Side-chain edits in a minibinder against endonuclease YncB

The target is endonuclease YncB, of the thermonuclease family.

Target sequence: MMQKPKIWALALILIAAGAVQAEAQSRSGLVSVANGSRFQLQGSNLWVRLYGIETCDLEQRAFFNGVGWPCGIVAAGWLTQITLGYAIKCIDEGSAEYATFYGRCFLPSGEDIAKLALEKGMAIAKRVNGEPIEESYGLIEAEAREKKAGVWSSNFQSGGNFYRAAD

Starting binder sequence: DDDDDDDEDLESFRKTLEEEFEDQKEQLKKVAKRRKDDDDDDDDDDDIDKEEEKLKEFFKDLQDFLDSLEK

This is the structural model for those sequences.
Amino acid sequence: MMQKPKIWALALILIAAGAVQAEAQSRSGLVSVANGSRFQLQGSNLWVRLYGIETCDLEQRAFFNGVGWPCGIVAAGWLTQITLGYAIKCIDEGSAEYATFYGRCFLPSGEDIAKLALEKGMAIAKRVNGEPIEESYGLIEAEAREKKAGVWSSNFQSGGNFYRAAD
Amino acid sequence: DDDDDDDEDLESFRKTLEEEFEDQKEQLKKVAKRRKDDDDDDDDDDDIDKEEEKLKEFFKDLQDFLDSLEK
């Protein structure tokens, strides 16, 4: 008797499903930097922590031959200048804390921001049980440490650990 | 001998920080020129202005630190 409505229902379902899937894969926008590894996506209440790395806190100092230098400000300034005026694309790697996610974030050039931070010694690789949570970041960190880049010239604390300047 | 090596290491470290600071200042100039040449009424301009001011505050703090090393 009433079989004709079924065709309409199928068409509506397909249209709705396609639209929803397209909007959930990444987040992008201008950023407001809080420190060398954390920023807010402007125009939202979402915060991003760069996945797989740690940086000095904003007020933190590292010590080169007993001289304290502002490693937090250096790292924050660096992140600010490389992101300034660019829409930054972040892939969600999981929830960090309220309204904050771990992001793998890229410049418009396609360069991974965390990788660049590691190369300059602005960041170190984040570890769990002594192992980098991202193996490729551990390799980049090792090279930066060998060169005494950034914090690797110095004594500093990060993630509850104390690090000594490279010999 | 060892004191001379320490002074050279500190001076080399100071120059490395100074070069990073100069690079950050140069990037700020490039952004400012690009925005001026664009002359577009973009709503994002207010957000970029706030972030530039934050960067300038970082520059002041870093300059104060570098000046302190010369004393």

Every structure and every effect on binding described here is a computed prediction, and none has been measured.

Trial 1 applies S12K/Q63D to the starting binder, and the predicted effect is strongly negative. Neither S12, in the binder's first helix, nor Q63, in its second, has a lasting contact with the target beforehand. The edits put a charge at each of these neutral sites, and the variant cannot be placed on the target with confidence. The contacts do not explain the loss. The starting binder remains the parent sequence, meaning the best design so far, on which the next edits are made.

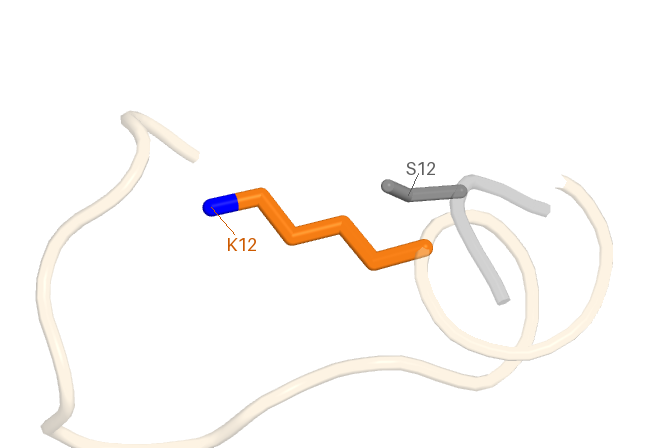
Close-up of S12K, with the old side chain gray and the new one orange; target residues, blue in close-ups, are too distant to appear here. Each close-up shows one of several predicted models, with close polar atoms joined by dashes; the description keeps to bonds found in a majority of the models.

With L17N/F65V, the binder of trial 2 is predicted to bind much more weakly. In the parent sequence, L17 of the first helix rests against target W69, while F65 of the second lies across target G68, W69 and P70. The variant has no reliable bound arrangement from which to read new contacts. Asparagine is polar and valine is much smaller than phenylalanine, so together they probably strip hydrophobic cover from the tryptophan, although their shares cannot be separated. Both edits are dropped.

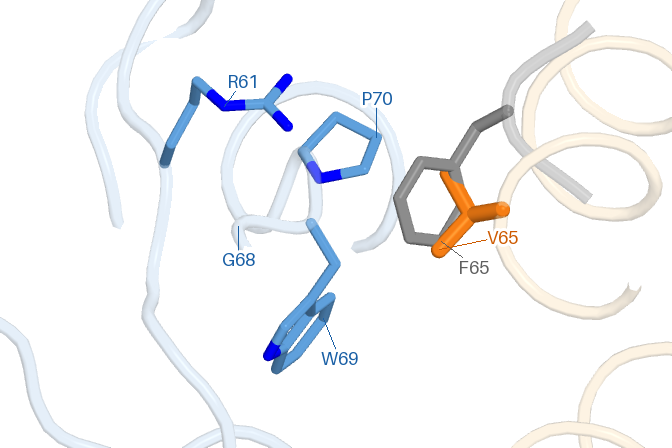
The F65V edit beside target R61, G68, W69 and P70.

Trial 3 introduces D40L/D47H, and the predicted effect is positive. Binder position 40, in the loop between the helices, has no stable target contact as either residue. At position 47 in the second helix, aspartate touches only target Q42, whereas histidine lies against target L30, V31, S32 and Q42 and forms a hydrogen bond to the backbone of that valine. An imidazole ring offers both a flat packing surface and hydrogen-bonding nitrogens, which suits an exposed strand. This plausibly outweighs the loss of a hydrogen bond between binder K54 and target S32, though D40L may also contribute. Both edits enter the parent sequence.

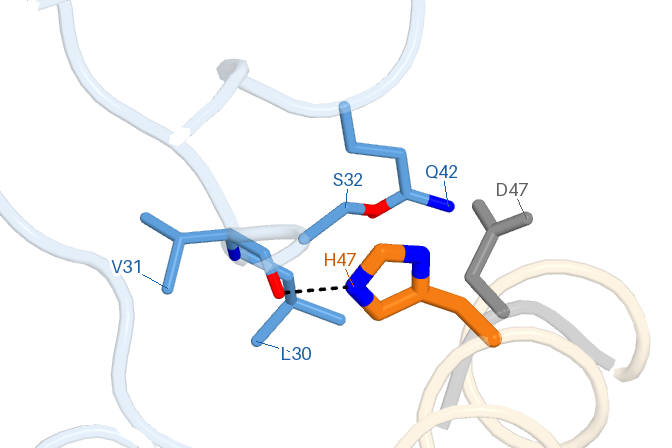
The D47H edit with target L30, V31, S32 and Q42.

In trial 4, I48L leaves predicted binding about the same. Isoleucine at this second-helix position sits against target L84 and G85, and leucine does likewise. The site appears to accept either branching pattern in an aliphatic side chain of this size. The parent sequence keeps I48.

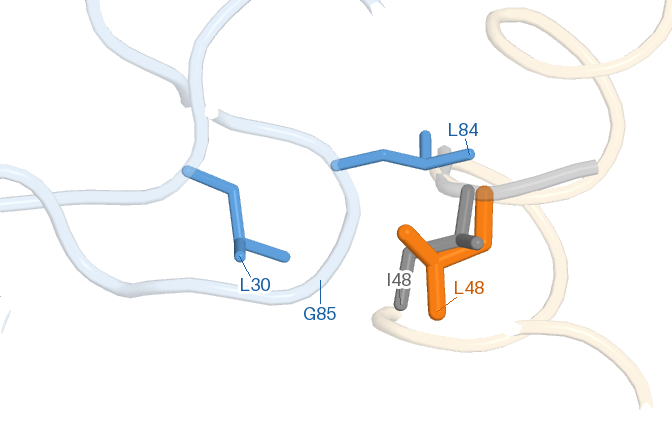
The I48L edit near target L30, L84 and G85.

The pair R34E/K54Q, in trial 5, has a negative predicted effect. Binder R34, in the first helix, lies against target Y86 and makes hydrogen bonds to it and to the backbone of target L84. Glutamate holds no lasting contact there. In the second helix, glutamine at position 54 preserves lysine's hydrogen bond to the backbone of target V33. The visible loss is thus at position 34, but the pair also makes an already acidic binder more negative, and either change could matter. Neither edit is kept.

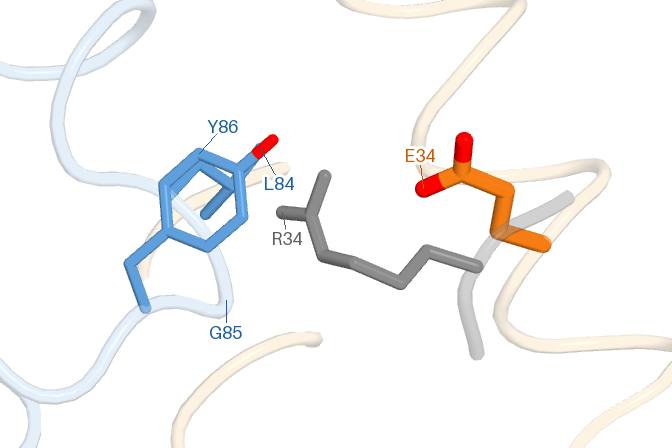
The R34E edit with target L84, G85 and Y86.

Trial 6 combines E51A/K54R, and the variant is predicted to bind far more weakly. Binder E51, in the second helix, contacts target S32 and L84 and forms a hydrogen bond with the backbone of target V33. Alanine retains only the L84 contact. Arginine at position 54 keeps the bond to the V33 backbone and adds one to that of target A34. Elsewhere, binder R34 exchanges its hydrogen bond to target Y86 for one to the G85 backbone, and binder I48 leaves target L84. A likely reading is that alanine is too short to hold the target strand and that arginine does not compensate. The parent sequence stands.

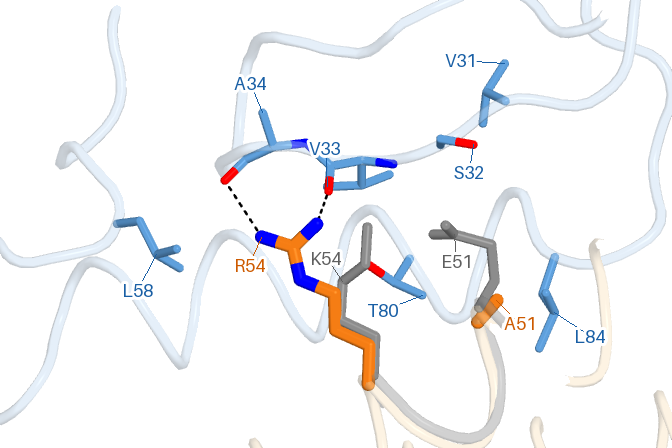
The E51A/K54R edits among target residues including S32, V33, A34 and L84.

For K54Y/L55R, in trial 7, the predicted effect is strongly negative. In the parent sequence, K54 bonds to the backbone of target V33, and L55 fits against G77, T80 and Q81 on a target helix. The variant yields no trustworthy model of the complex. A glycine leaves a shallow hollow on a helix, where leucine can settle but a long, charged arginine would probably be costly to bury. Tyrosine may also be unable to reproduce lysine's bond to the strand. The pair is discarded.

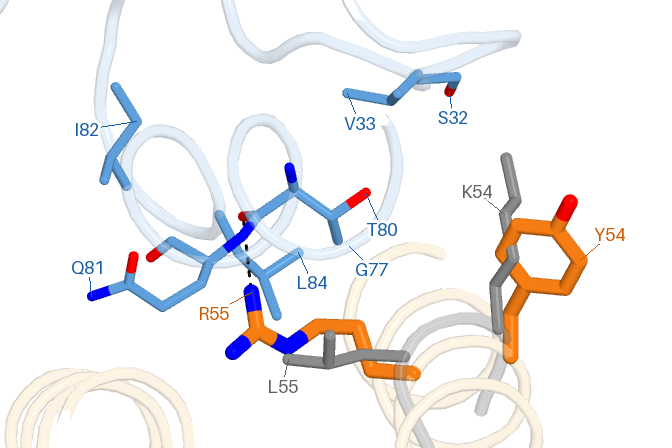
The K54Y/L55R edits with target residues including S32, V33, G77, T80 and Q81.

Trial 8 makes the single edit D38E, and the binder is predicted to bind more tightly. This loop residue has no persistent contact with the target before or after. The edit keeps the charge and adds one methylene group. Glutamate is more compatible with helical backbone geometry than aspartate, so an effect on the binder's own conformation is possible, but the contacts offer no explanation. E38 is carried forward.

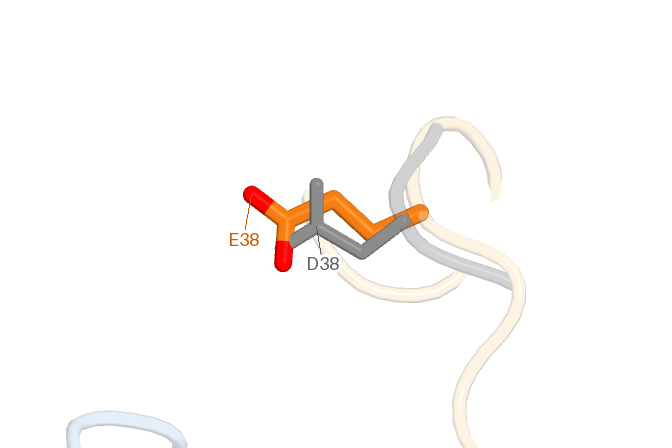
The D38E edit, with no target residue near enough to draw.

D44S/F65M, tested in trial 9, gives a design predicted to bind much more weakly. Near the start of the second helix, D44 leans on target L30, which serine only grazes. Toward the other end, F65 covers target V67, G68, W69 and P70, while methionine reaches just W69 and P70. Binder E51 also loses a hydrogen bond to target S32. Methionine is hydrophobic but lacks a broad, rigid face, so this result and trial 2 both suggest that the patch prefers an aromatic ring. Neither trial changes position 65 alone. The parent sequence retains D44 and F65.

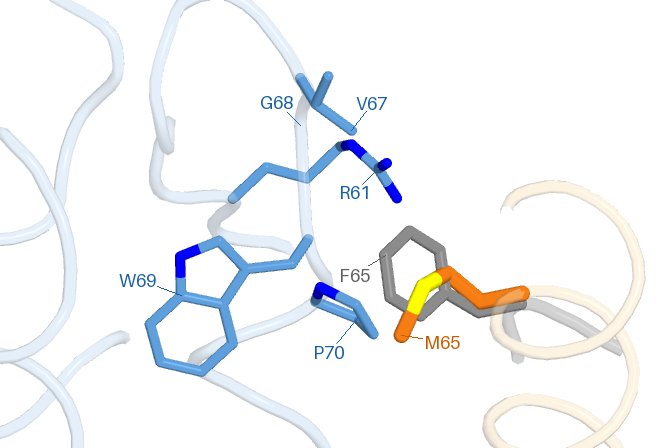
The F65M edit beside target R61, V67, G68, W69 and P70.

Trial 10 brings together F13L/L55M, with a negative predicted effect. Binder F13, in the first helix, spans target F64 and W69, and leucine keeps only W69. Methionine at position 55 still meets target T80 and Q81 but no longer G77. Other contacts shift as well: target W78 is met by binder E20 instead of Q24, and binder Q27 gains a hydrogen bond to the target backbone as Q24 loses one. Because both edits preserve hydrophobic character, the loss probably reflects shape at one or both sites. They are not retained.

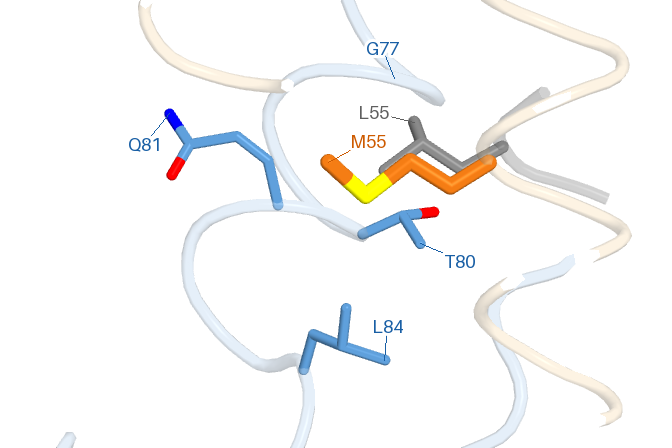
The L55M edit with target G77, T80, Q81 and L84.

In trial 11, the R34M/D45A variant is predicted to bind more tightly. Binder R34 at this stage simply rests on target Y86, and methionine gives that up for a faint touch on target G85. Position 45, in the second helix, has no regular target partner as either residue. Elsewhere, binder Q27 gains hydrogen bonds to the backbone of target Q81 and L84, while binder Q24 loses one to that of target V74. Binder E20 moves onto target W78, leaving target M122 and a salt bridge with target K120.

These exchanges do not clearly account for the gain. Alanine may stabilize the helix and ease repulsion in a run of aspartates, but its effect is not isolated. Arginine at position 34 is evidently dispensable here, which suggests that trial 5 suffers from more than the loss of its contacts. Both edits join the parent sequence.

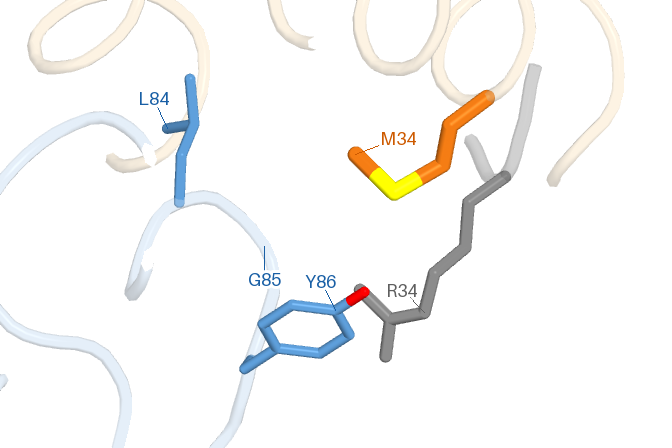
The R34M edit near target L84, G85 and Y86.

The predicted effect of D39G, in trial 12, is strongly negative. Neither residue at this loop position engages the target, yet contacts change on both helices. Binder L17 loses target V74, the backbone of binder D43 loses a hydrogen bond to target Q42, and binder E20 returns from target W78 to K120 and M122. Glycine allows much more backbone freedom, so it may loosen the connection that positions the two helices. D39 stays.

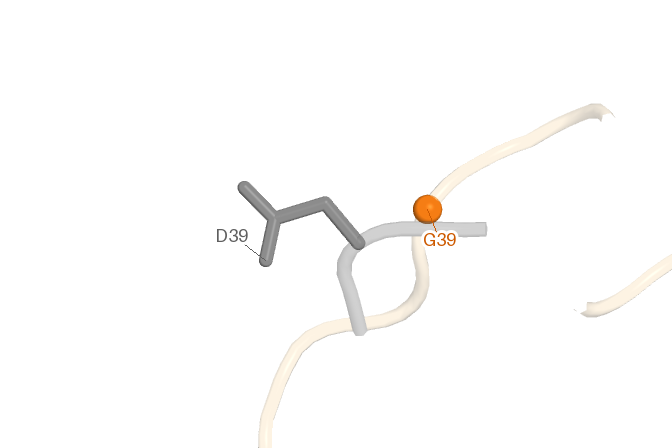
The D39G edit, with no target residue within drawing distance.

Trial 13 tests D9A/Q27R, and the design is predicted to bind far more weakly. Both positions lie in the first helix. Alanine at position 9 still touches target F64 but cannot form aspartate's salt bridge with target K148. Arginine at position 27 keeps glutamine's contacts with target Q81 and L84, and adds packing and a hydrogen bond with target Y86. Meanwhile, binder E52 replaces E51 against target L84, and binder D61 leaves target I73. The lost salt bridge is a plausible cause, though arginine could also disturb the fit. New contacts alone do not ensure a better prediction, and the pair is set aside.

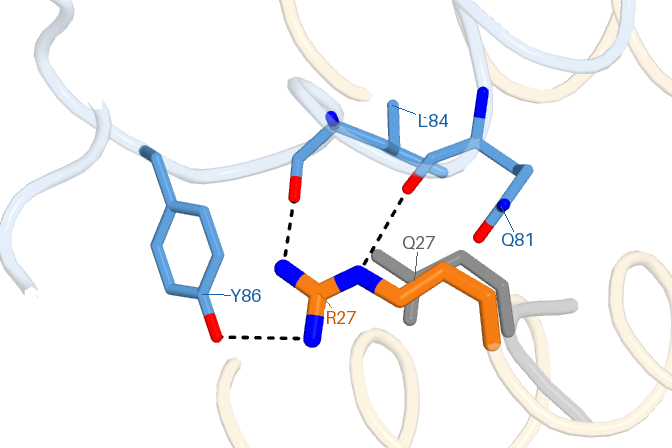
The Q27R edit with target Q81, L84 and Y86.

Q24N is the sole edit of trial 14, and its predicted effect is negative. From the first helix, Q24 reaches target G77 and Q81. Asparagine has the same amide on a shorter arm and loses this packing, leaving a hydrogen bond from its own backbone to Q81. Binder E51 and D61 also slip from target L84 and I73, respectively. Reach therefore seems to matter at this position, and the parent sequence keeps glutamine.

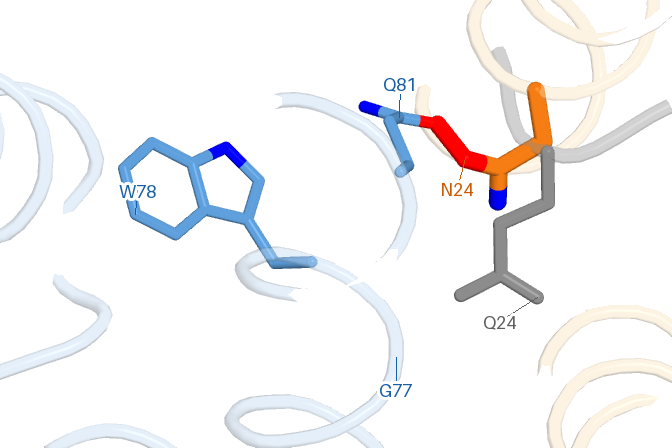
The Q24N edit beside target G77, W78 and Q81.

Trial 15 pairs H47N/F58Y, and the predicted effect is roughly neutral. Asparagine at position 47 keeps the contact with target L30 and the hydrogen bond to the backbone of target V31, but loses the rest of histidine's packing. In the second helix, F58 lies on target L58, I73, A76, G77 and T80, and tyrosine preserves all of these except L58. The backbone bond and the aromatic ring may be the features that matter most, although opposing effects of the two edits could also cancel. H47 and F58 remain in the parent sequence.

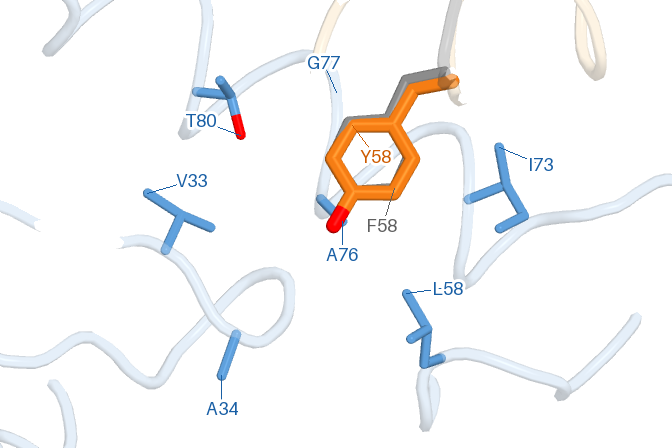
The F58Y edit among target residues including L58, I73, A76, G77 and T80.

With K30E, in trial 16, the binder is predicted to bind much more weakly. This first-helix position makes no sustained target contact with either charge. Further along the helix, however, binder L17, E20 and Q24 lose target V74, W78 and G77, respectively, while binder M34 and E52 gain target Y86 and L84. One possible inference is that lysine offsets the many nearby acidic residues of the binder, and that reversing its charge shifts the helix. The edit is rejected.

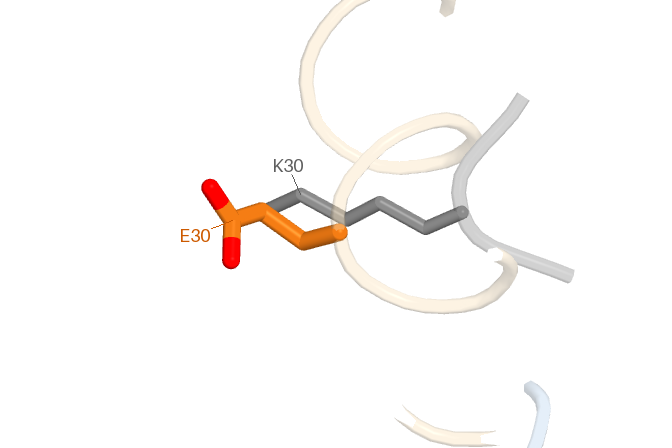
The K30E edit, with no target residue close enough to show.

Trial 17 applies L17H/E51Q, and the predicted effect is strongly negative. Binder L17 bridges target W69 and V74, whereas histidine touches only W69. Glutamine at position 51 keeps glutamate's contacts with target S32 and L84 but loses the hydrogen bond to the backbone of target V33. Binder K54 also loses its bond to target S32, and binder Q24 its contact with target G77. The V33 bond disappears with alanine in trial 6 too, which hints that the strand favors a carboxylate, but the more polar residue at position 17 could be just as responsible. Neither edit is carried forward.

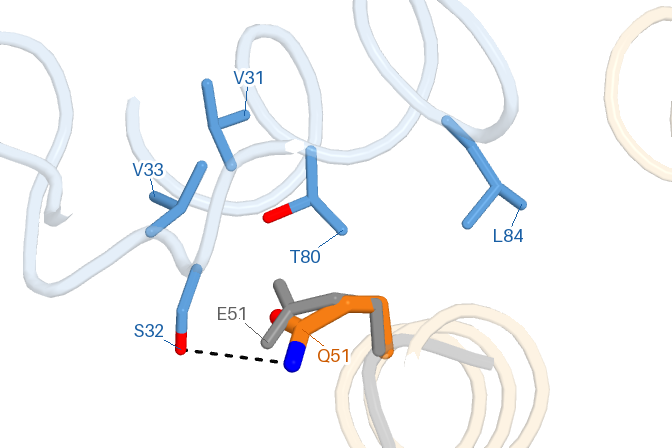
The E51Q edit with target V31, S32, V33, T80 and L84.

In trial 18, L17Y produces a binder predicted to bind more weakly. Tyrosine keeps leucine's contact with target V74 but loses W69. Along the same helix, binder F13, E20 and Q24 part from target F64, W78 and G77, respectively. A new hydrogen bond from binder D6 to target N65 and a contact between binder L62 and target V74 apparently do not compensate. Together with the asparagine and histidine variants, this single edit suggests that the site suits a nonpolar, aliphatic side chain better than a polar group or a ring. L17 is retained.

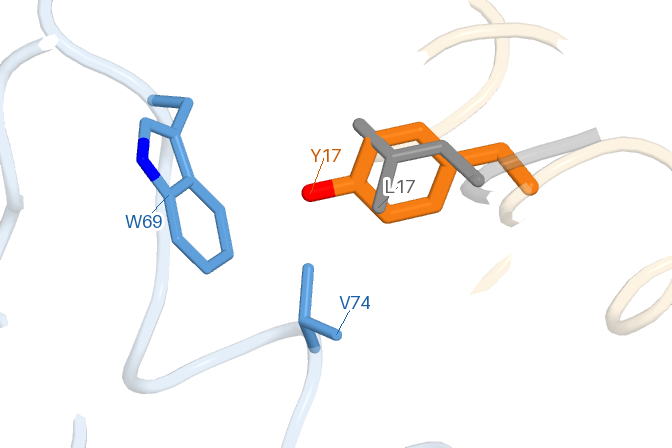
The L17Y edit beside target W69 and V74.

The best design overall is the parent sequence established in trial 11. It carries R34M/D38E/D40L/D45A/D47H and is predicted to bind much more tightly than the starting binder, with a confidently modelled interface.

Final binder sequence: DDDDDDDEDLESFRKTLEEEFEDQKEQLKKVAKMRKDEDLDDDDADHIDKEEEKLKEFFKDLQDFLDSLEK

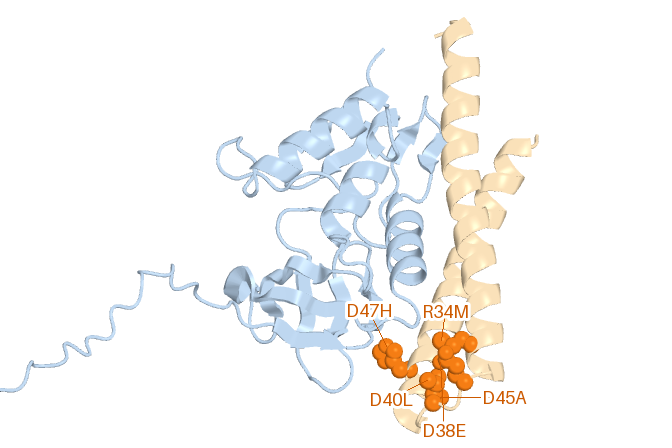
The whole final complex, with the target pale blue, the binder pale orange and the side chains that differ from the start shown as orange spheres.

Against this target, the predictions favor a binder that surrounds target W69 and its neighbors F64, P70 and V74 with well-fitted hydrophobic groups: aromatic rings at binder positions 13 and 65, and leucine at 17. Along the target helix bearing G77, T80 and Q81, they favor leucine at binder position 55, an aromatic ring at 58 and the reach of glutamine at 24. The target strand from V31 to V33 is best met by hydrogen-bonding side chains, namely histidine or perhaps asparagine at binder position 47, glutamate at 51 and lysine at 54. Either isoleucine or leucine serves at 48. Binder D9 pairs with target K148, and binder Q27 bonds to the target backbone at Q81 and L84. Many of these preferences rest on paired edits and remain inferences.

The predictions disfavor shrinking the aromatic residues, placing polar or charged groups at the leucine sites, and shortening binder Q24 or E51. Positions with little or no target contact matter as well. The favored binder has glutamate at 38, carries M34, L40 and A45, and avoids glycine at 39, a negative charge at 30 and the S12K/Q63D pair.